Editing an antibody against a bacterial Smr domain

The target, a bacterial Smr domain-containing protein: METLDLHGVRHSQVDEKIRCFLNFVDLPCEIVTGNSSEMKTIARKIIKEYNWFCHERDSYNHGTLIVTEDKI

The starting antibody Fv: VH: EVQLVESGGGVVQPGGSLRLSCVASGFSFSDSNDNWVRQAPGKGLEWVAFVSSDGSKKYYAESVRGRFTISRDDSKNTVFLQMDSLRPEDTAIYYCAKFDISGLNVPSPLPDFHWGQGTLVTVSS VL: QSALTQPASVSGSPGQSITISCTGTSSDVGNSVRVSWYRQHPGEAPKAIIFDVSYRFSGISNRFSGSKFGNTASLTISGLQAEDEADYYCAARSPNTFRLFGGGTKVTVL

This is the structural model for those sequences.
């Protein structure tokens, strides 16, 4: 599964990097946001603009979003 | 500097086979996905094949499914397109294109979607 | 599967603005931002210039802008220059990573 790691990415670059990644990478894929609610909000907004879905990778580690074409 | 060099094109009769190669340098090969895009003479672009960075997912255009196979050899920084049962309509310039995922994980500018200069395949009797 | 429709050619004089249209279906264009643009100078490989309708890749002049209305995406080149003479392709990303390319538009600078 291909992964975008936003750790250390400047806030001003997050939107463009997510869009570039989602445009050119196969699904399912991963976006590592860490525990930043702001980064998660940005990521979820863009994923919705693609008409795609996401969920957190596991129930106790909320720092990674899994992006899918269909609702899981 | 990122470079992609395709090779293996040539003239072949219908029903023949060719294997195209695309050698990459200048970035992490294991953190990129690979694509073949073709362009028939005087025509537009057509997406032909895709392989994910770990090699686990492969997709093909309907026009080539069952005849073409994409593969990777990460130890040689090379992606291949095996073309079997070639037809006259497969005549095109074949471009290798790679998207560098690792370039997104650093604070530098966005990476390009990298393209080679192409290799010509001509299928004629 | 439906191709994206582009005009075969567009021309303009230096300094003018031109617009290239790219019309598809609601699923290819209208309901998503998954549209990209590629420029191909004669004898060269294509180069990706715009992704997500309107986002420029690094190094692409701000004279290139993109937009979308309904099922039509548009590429606008302002301040037209001789170096802009090229073929331009739109593409829509399918769910399986493929790009569905338009037929291409030849831009001529008069």
């Amino acid at each position: 599964m291909e992964t975008l790691d936003l750790h250390g990415v400047r806030h001003s670059q997050v939107d463009e990097k997510i869009r570039c990644f989602l445009n050119f990478v196969d699904l399912p894929c991963e976006i590592v946001t860490g525990n930043s609610s702001e980064m998660k909000t940005i990521a979820r907004k863009i994923i919705k603009e693609y008409n795609w879905f996401c969920h957190e990778r596991d129930s106790y580690n909320h720092g990674t979003l899994i992006v899918t074409e269909d609702k899981i | 500097e990122v470079q992609l060099v395709e090779s293996g094109g040539g003239v072949v009769q219908p029903g023949g086979s060719l294997r195209l190669s695309c050698v990459a340098s200048g970035f992490s090969f294991s953190d990129s996905n690979d694509n073949w895009v073709r362009q028939a003479p005087g025509k537009g672009l057509e997406w032909v094949a895709f392989v994910s960075s770990d090699g686990s997912k492969k997709y093909y255009a309907e026009s080539v499914r069952g005849r073409f196979t994409i593969s990777r050899d990460d130890s040689k920084n090379t992606v291949f397109l095996q073309m079997d049962s070639l037809r006259p309509e497969d005549t095109a310039i074949y471009y290798c294109a790679k998207f560098d995922i690792s370039g997104l994980n650093v604070p530098s500018p966005l990476p390009d979607f990298h393209w080679g200069q192409g290799t010509l395949v001509t299928v004629s009797s | 599967q439906s191709a994206l429709t582009q005009p075969a050619s567009v021309s303009g004089s230096p300094g003018q603005s031109i617009t290239i249209s790219c019309t598809g279906t609601s699923s290819d264009v209208g309901n998503s931002v998954r549209v990209s643009w590629y420029r191909q100078h004669p004898g060269e490989a294509p180069k990706a210039i715009i992704f997500d309708v309107s986002y420029r890749f690094s190094g692409i002049s701000n004279r290139f802008s993109g937009s979308k209305f309904g099922n039509t995406a548009s590429l606008t080149i302002s301040g037209l220059q001789a170096e802009d003479e090229a073929d331009y392709y739109c593409a829509a990303r399918s769910p399986n990573t493929f790009r569905l390319f338009g037929g291409g538009t030849k831009v001529t600078v008069l």

The antibody covers a target helix running through Lys17, Arg19, Cys20 and Phe24, the loop after it at Asp26, and patches near Glu2 and Tyr50. Antibody residues are marked HC (heavy chain) or LC (light chain) and numbered sequentially along each; unmarked residues are the target's. Structures and binding effects are all predictions and may be mistaken. Each step edits the template, the best design so far.

Step 1. HC p.Lys57Arg comes with LC p.Arg93Lys. HC Lys57 salt-bridges Asp26, while LC Arg93 hydrogen-bonds to the Leu22 and Val25 backbone and rests on Trp52. Once these edits are made, the binder is predicted to grip more tightly, and it becomes the template. HC Arg57 keeps the bridge and adds packing on Asp26, which may outweigh LC Lys93 nearly losing touch.

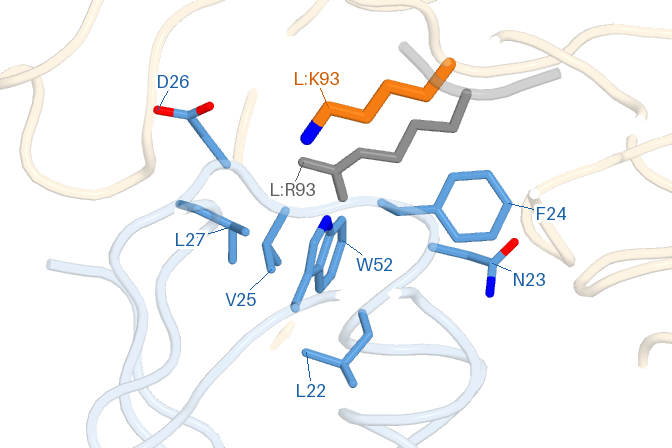
LC p.Arg93Lys near target Leu22, Val25 and Trp52, with the old side chain gray, the new one orange and the target blue. In every panel, a dashed line is a polar contact in that particular model; the text follows the consensus of the predictions, so the two can differ.

Step 2. HC p.Ser53Gly and LC p.Phe51Asn replace a serine against Glu2 and a framework ring lying on Arg19, Cys20 and Phe24. The substitutions sharply reduce predicted affinity and are dropped. No reliable pose emerges. Losing the aromatic cover is a plausible cause, as is loosening the heavy-chain loop with glycine.

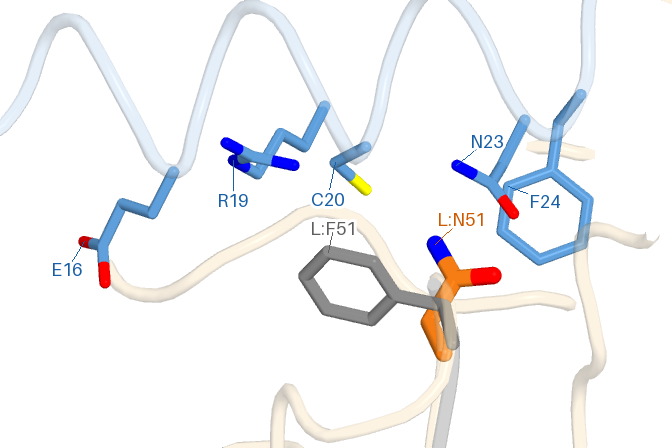
LC p.Phe51Asn, laid onto the earlier pose, near target Arg19, Cys20 and Phe24.

Step 3. HC p.Val106Phe accompanies LC p.Asp52His. The valine's backbone bonds to Lys17; the aspartate salt-bridges Arg19 and bonds to Asn23 and Tyr50. In terms of predicted binding, this is neither a gain nor a loss, so the template stays. The backbone bond survives, and histidine's hydrogen bonds to Arg19, Glu49 and Tyr50 may make up for the lost bridge.

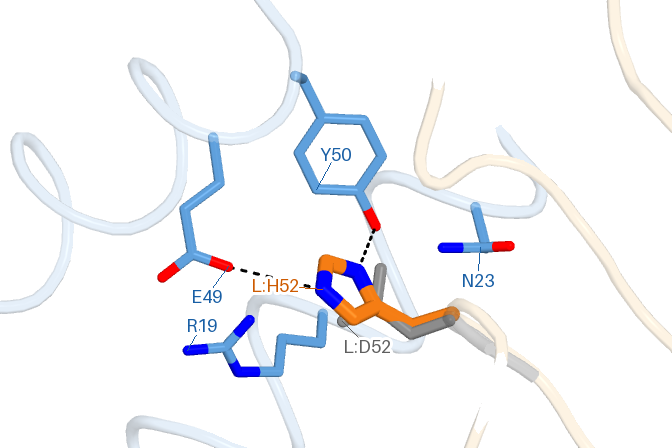
LC p.Asp52His among target Arg19, Asn23, Glu49 and Tyr50.

Step 4. HC p.Ser108Gln and LC p.Val35Met alter a residue whose backbone bonds to Gln13 and Lys17, and one that grazes Asn23. Following these edits, modelled binding is essentially unaltered, and neither is kept. Both positions make the same contacts, probably because neither relies much on its side chain.

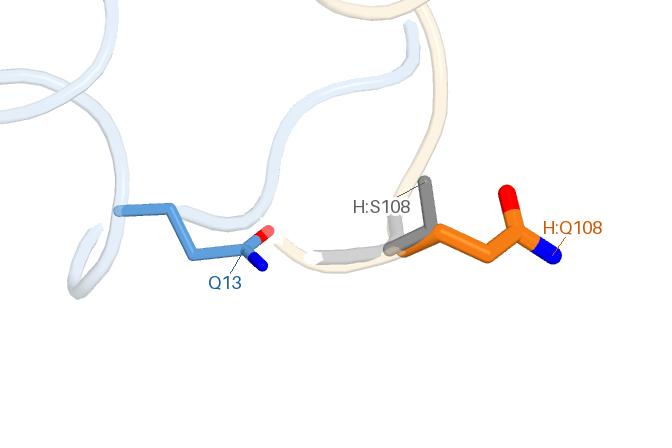
HC p.Ser108Gln beside target Gln13.

Step 5. HC p.Arg57Pro removes the arginine bridging Asp26, and HC p.Leu110Tyr replaces a leucine lying on Glu16, Lys17 and Cys20. The binder is expected to hold about as tightly as the template, which stands. Proline merely packs on Asp26 and tyrosine finds no stable contact. These losses leave the even result unexplained, and suggest the bridge is dispensable.

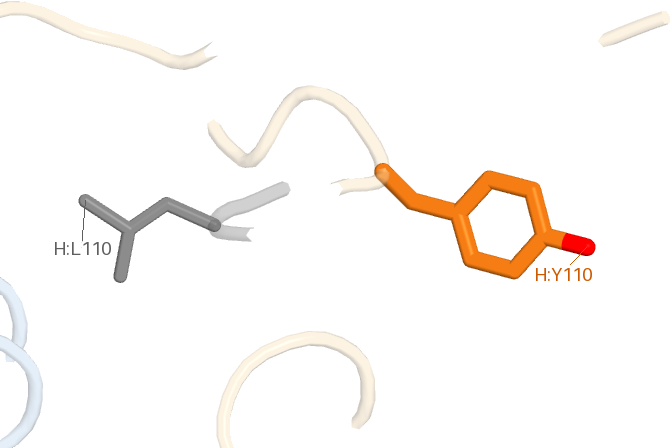
HC p.Leu110Tyr, with the old binder laid onto the new pose.

Step 6. HC p.Phe99Leu joins LC p.Asp52Glu. The phenylalanine covers Cys20, Phe21 and Phe24; the aspartate pairs with Arg19. The substitutions reduce predicted affinity and are discarded. Leucine no longer reaches Phe21, while the longer glutamate keeps its bridge but brings negative charge close to Glu49. Either could be costly.

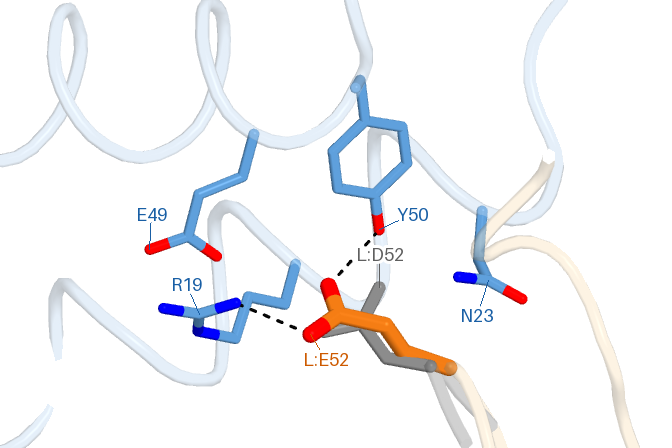
LC p.Asp52Glu near target Arg19, Glu49 and Tyr50.

Step 7. HC p.Gly103Thr adds a side chain where the CDR-H3 loop only brushes Lys17. For computed binding, this is neither better nor worse, and glycine stays. Threonine is just as peripheral, so it probably has little to work with.

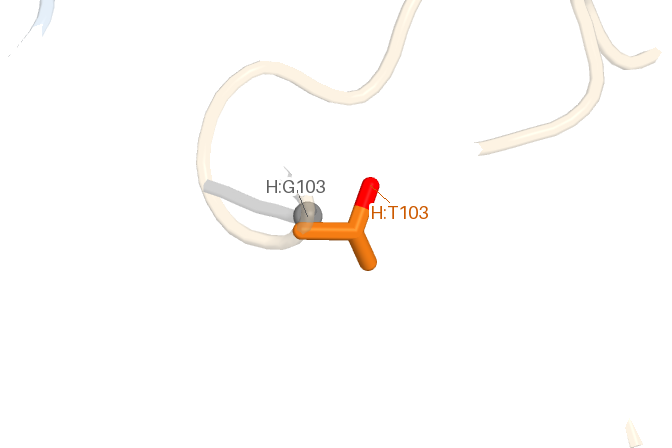
HC p.Gly103Thr in close-up.

Step 8. HC p.Tyr59Ile replaces a tyrosine that packs on and hydrogen-bonds to Asp26, and HC p.Leu110Val shortens the leucine on Glu16, Lys17 and Cys20. Predicted binding afterwards is much the same, as is the choice of template. Isoleucine loses the hydrogen bond and valine loses Lys17, but both still pack on the target, which seems to suffice.

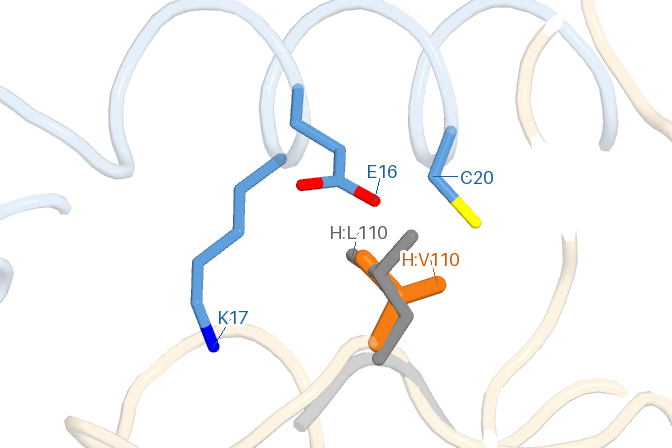
HC p.Leu110Val beside target Glu16, Lys17 and Cys20.

Step 9. HC p.Phe99Ile swaps the ring over Cys20, Phe21 and Phe24, while HC p.Leu110Val again trims the leucine along the helix. The binder is predicted to grip more loosely, so both edits go. Isoleucine reaches only Phe24, and valine just skims Glu16. Since valine was tolerated in step 8, suspicion falls on losing the broad ring, though that edit is never tested alone.

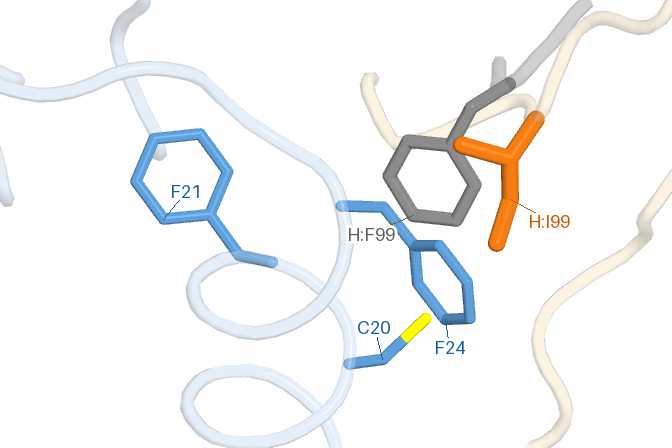
HC p.Phe99Ile facing target Cys20, Phe21 and Phe24.

Step 10. LC p.Val33Arg replaces a small CDR-L1 side chain resting on Tyr50. The substitution enhances predicted affinity and enters the template. Arginine packs on Glu49 and Tyr50 and salt-bridges Glu49. Its reach and complementary charge apparently outweigh sitting near the positive Arg19.

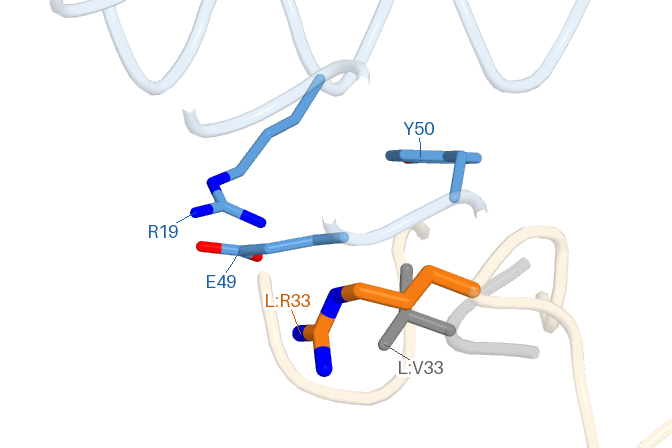
LC p.Val33Arg near target Arg19, Glu49 and Tyr50.

Step 11. HC p.Gly103Val and HC p.Phe113Trp enlarge the glycine near Lys17 and a ring touching Phe24. In modelled binding, the pair is level with the template and is not adopted. Valine stays marginal and tryptophan still touches only Phe24, so the added bulk seems to buy little.

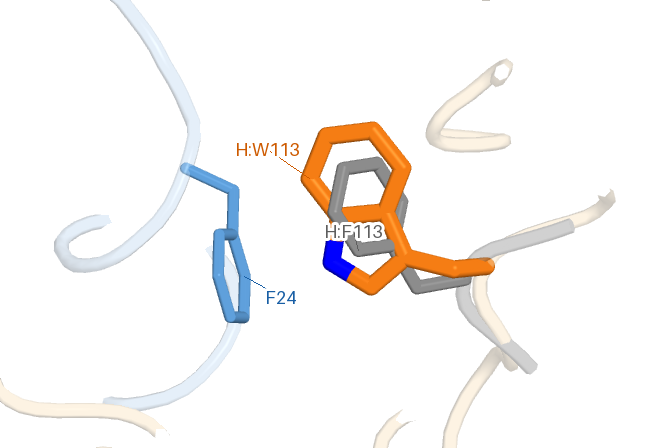
HC p.Phe113Trp against target Phe24.

Step 12. HC p.Asn105Ser comes with LC p.Arg99Trp. The asparagine bonds to the Asp5 backbone, and the arginine lies on Phe24. Following these edits, predicted binding is enhanced, giving a new template. Serine keeps the Asp5 bond, nearby HC Pro107 gains Arg10, and tryptophan covers both Asn23 and Phe24. A better-seated loop or broader aromatic packing could be responsible.

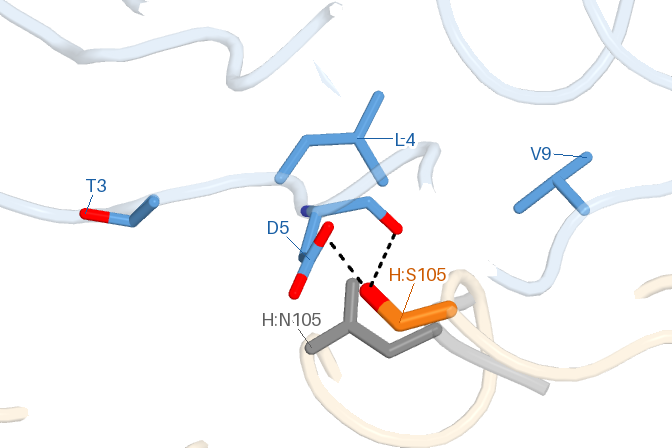
HC p.Asn105Ser near target Thr3, Leu4, Asp5 and Val9.

Step 13. HC p.Asp31Asn alters a residue with no lasting contact, and LC p.Arg34Leu replaces an arginine that bonds to the Leu22 and Val25 backbone and packs on Asn23 and Trp52. The expected grip matches that of the template, which remains. Asparagine finds the Thr3 backbone, and leucine trades hydrogen bonds for extra packing on Tyr50, perhaps an even exchange.

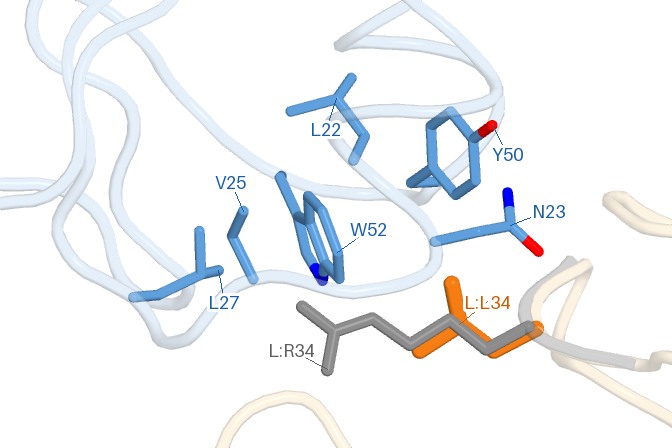
LC p.Arg34Leu near target Asn23, Tyr50 and Trp52.

Step 14. LC p.Arg34Leu, again removing those backbone bonds, now pairs with HC p.Asn33Val, at a residue bonding to Glu2 and the Phe24 backbone. The substitutions are neutral for predicted affinity and are set aside. Leucine packs as in step 13, and valine only leans on Glu2. HC Ser53 and HC Arg57 pick up polar contacts with Glu2, possibly compensating.

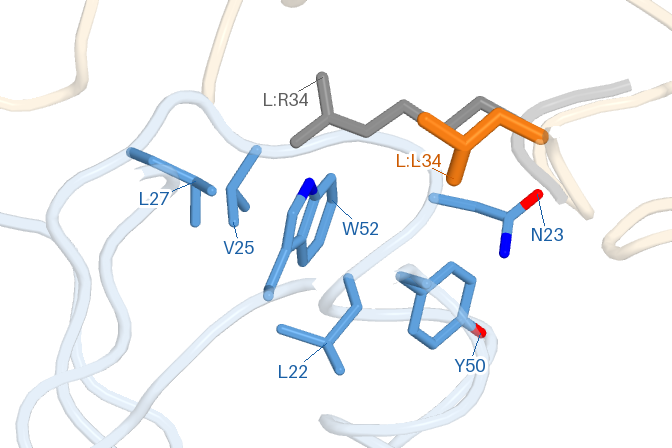
LC p.Arg34Leu with target Leu22, Val25, Tyr50 and Trp52.

Step 15. HC p.Phe113Val and LC p.Ser36Arg change two residues that touch Phe24. In terms of predicted binding, this is a long way backward, and the template holds. Both still reach Phe24 and arginine bonds to Asn23, but HC Phe99 loses Phe21 and Val25. Removing a ring or crowding in a large charged residue may disturb the hydrophobic center.

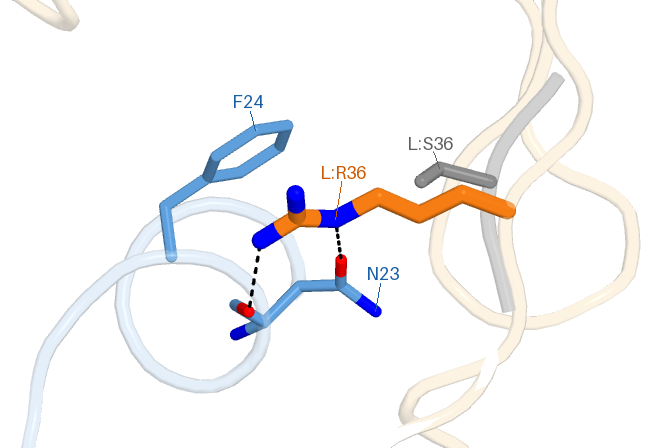
LC p.Ser36Arg beside target Asn23 and Phe24.

Step 16. HC p.Ser53Asn and LC p.Asp52Val replace the serine whose backbone bonds to Glu2 and the aspartate engaging Arg19 and Tyr50. Following these edits, predicted binding is greatly reduced, and both are dropped. Asparagine loses the Glu2 bond. Valine, unlike the earlier histidine, offers Arg19 and Tyr50 no polar partner. Either loss could explain the fall.

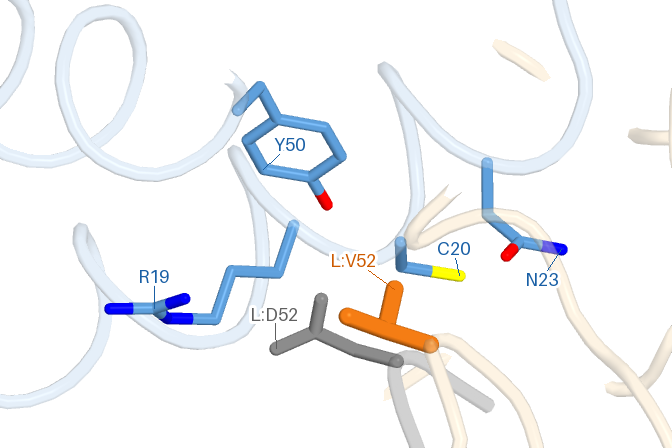
LC p.Asp52Val near target Arg19, Asn23 and Tyr50.

The best design comes from step 12 and carries HC p.Lys57Arg and p.Asn105Ser with LC p.Val33Arg, p.Arg93Lys and p.Arg99Trp. It is predicted to bind far better than the start, with a confidently modelled interface.

Its sequence: VH: EVQLVESGGGVVQPGGSLRLSCVASGFSFSDSNDNWVRQAPGKGLEWVAFVSSDGSRKYYAESVRGRFTISRDDSKNTVFLQMDSLRPEDTAIYYCAKFDISGLSVPSPLPDFHWGQGTLVTVSS VL: QSALTQPASVSGSPGQSITISCTGTSSDVGNSRRVSWYRQHPGEAPKAIIFDVSYRFSGISNRFSGSKFGNTASLTISGLQAEDEADYYCAAKSPNTFWLFGGGTKVTVL

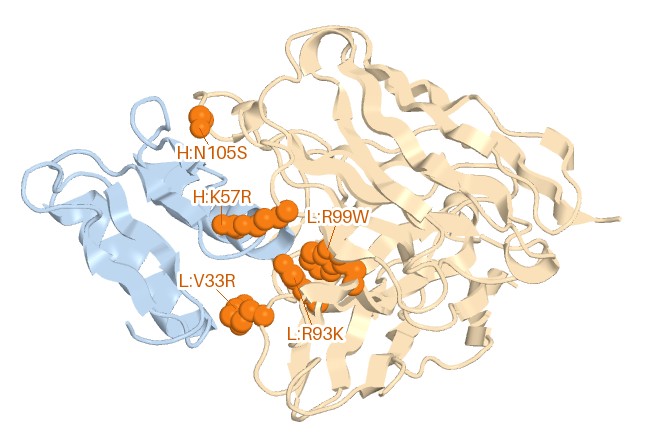
The final complex, with the target pale blue, the binder pale orange and the changed side chains as orange spheres.

The predictions favor aromatic cover over the target's Cys20, Phe21 and Phe24, supplied by HC Phe99, HC Phe113, LC Phe51 and LC Trp99. Around that center they favor a polar partner for Arg19 and Tyr50 at LC 52, serine at HC 53 beside Glu2, and arginine at LC 33 toward Glu49. That arginine is the only gain traced to a single edit, although in the final model it packs there without the salt bridge. HC 103, 106, 108 and 110 tolerate varied side chains, as do HC 57 and 59 beside Asp26.

The predictions disfavor shrinking the central rings, placing a bulky charge at LC 36, putting glutamate or valine at LC 52, and replacing HC Ser53. Each of these warnings rests on paired edits, so the blame is inferred.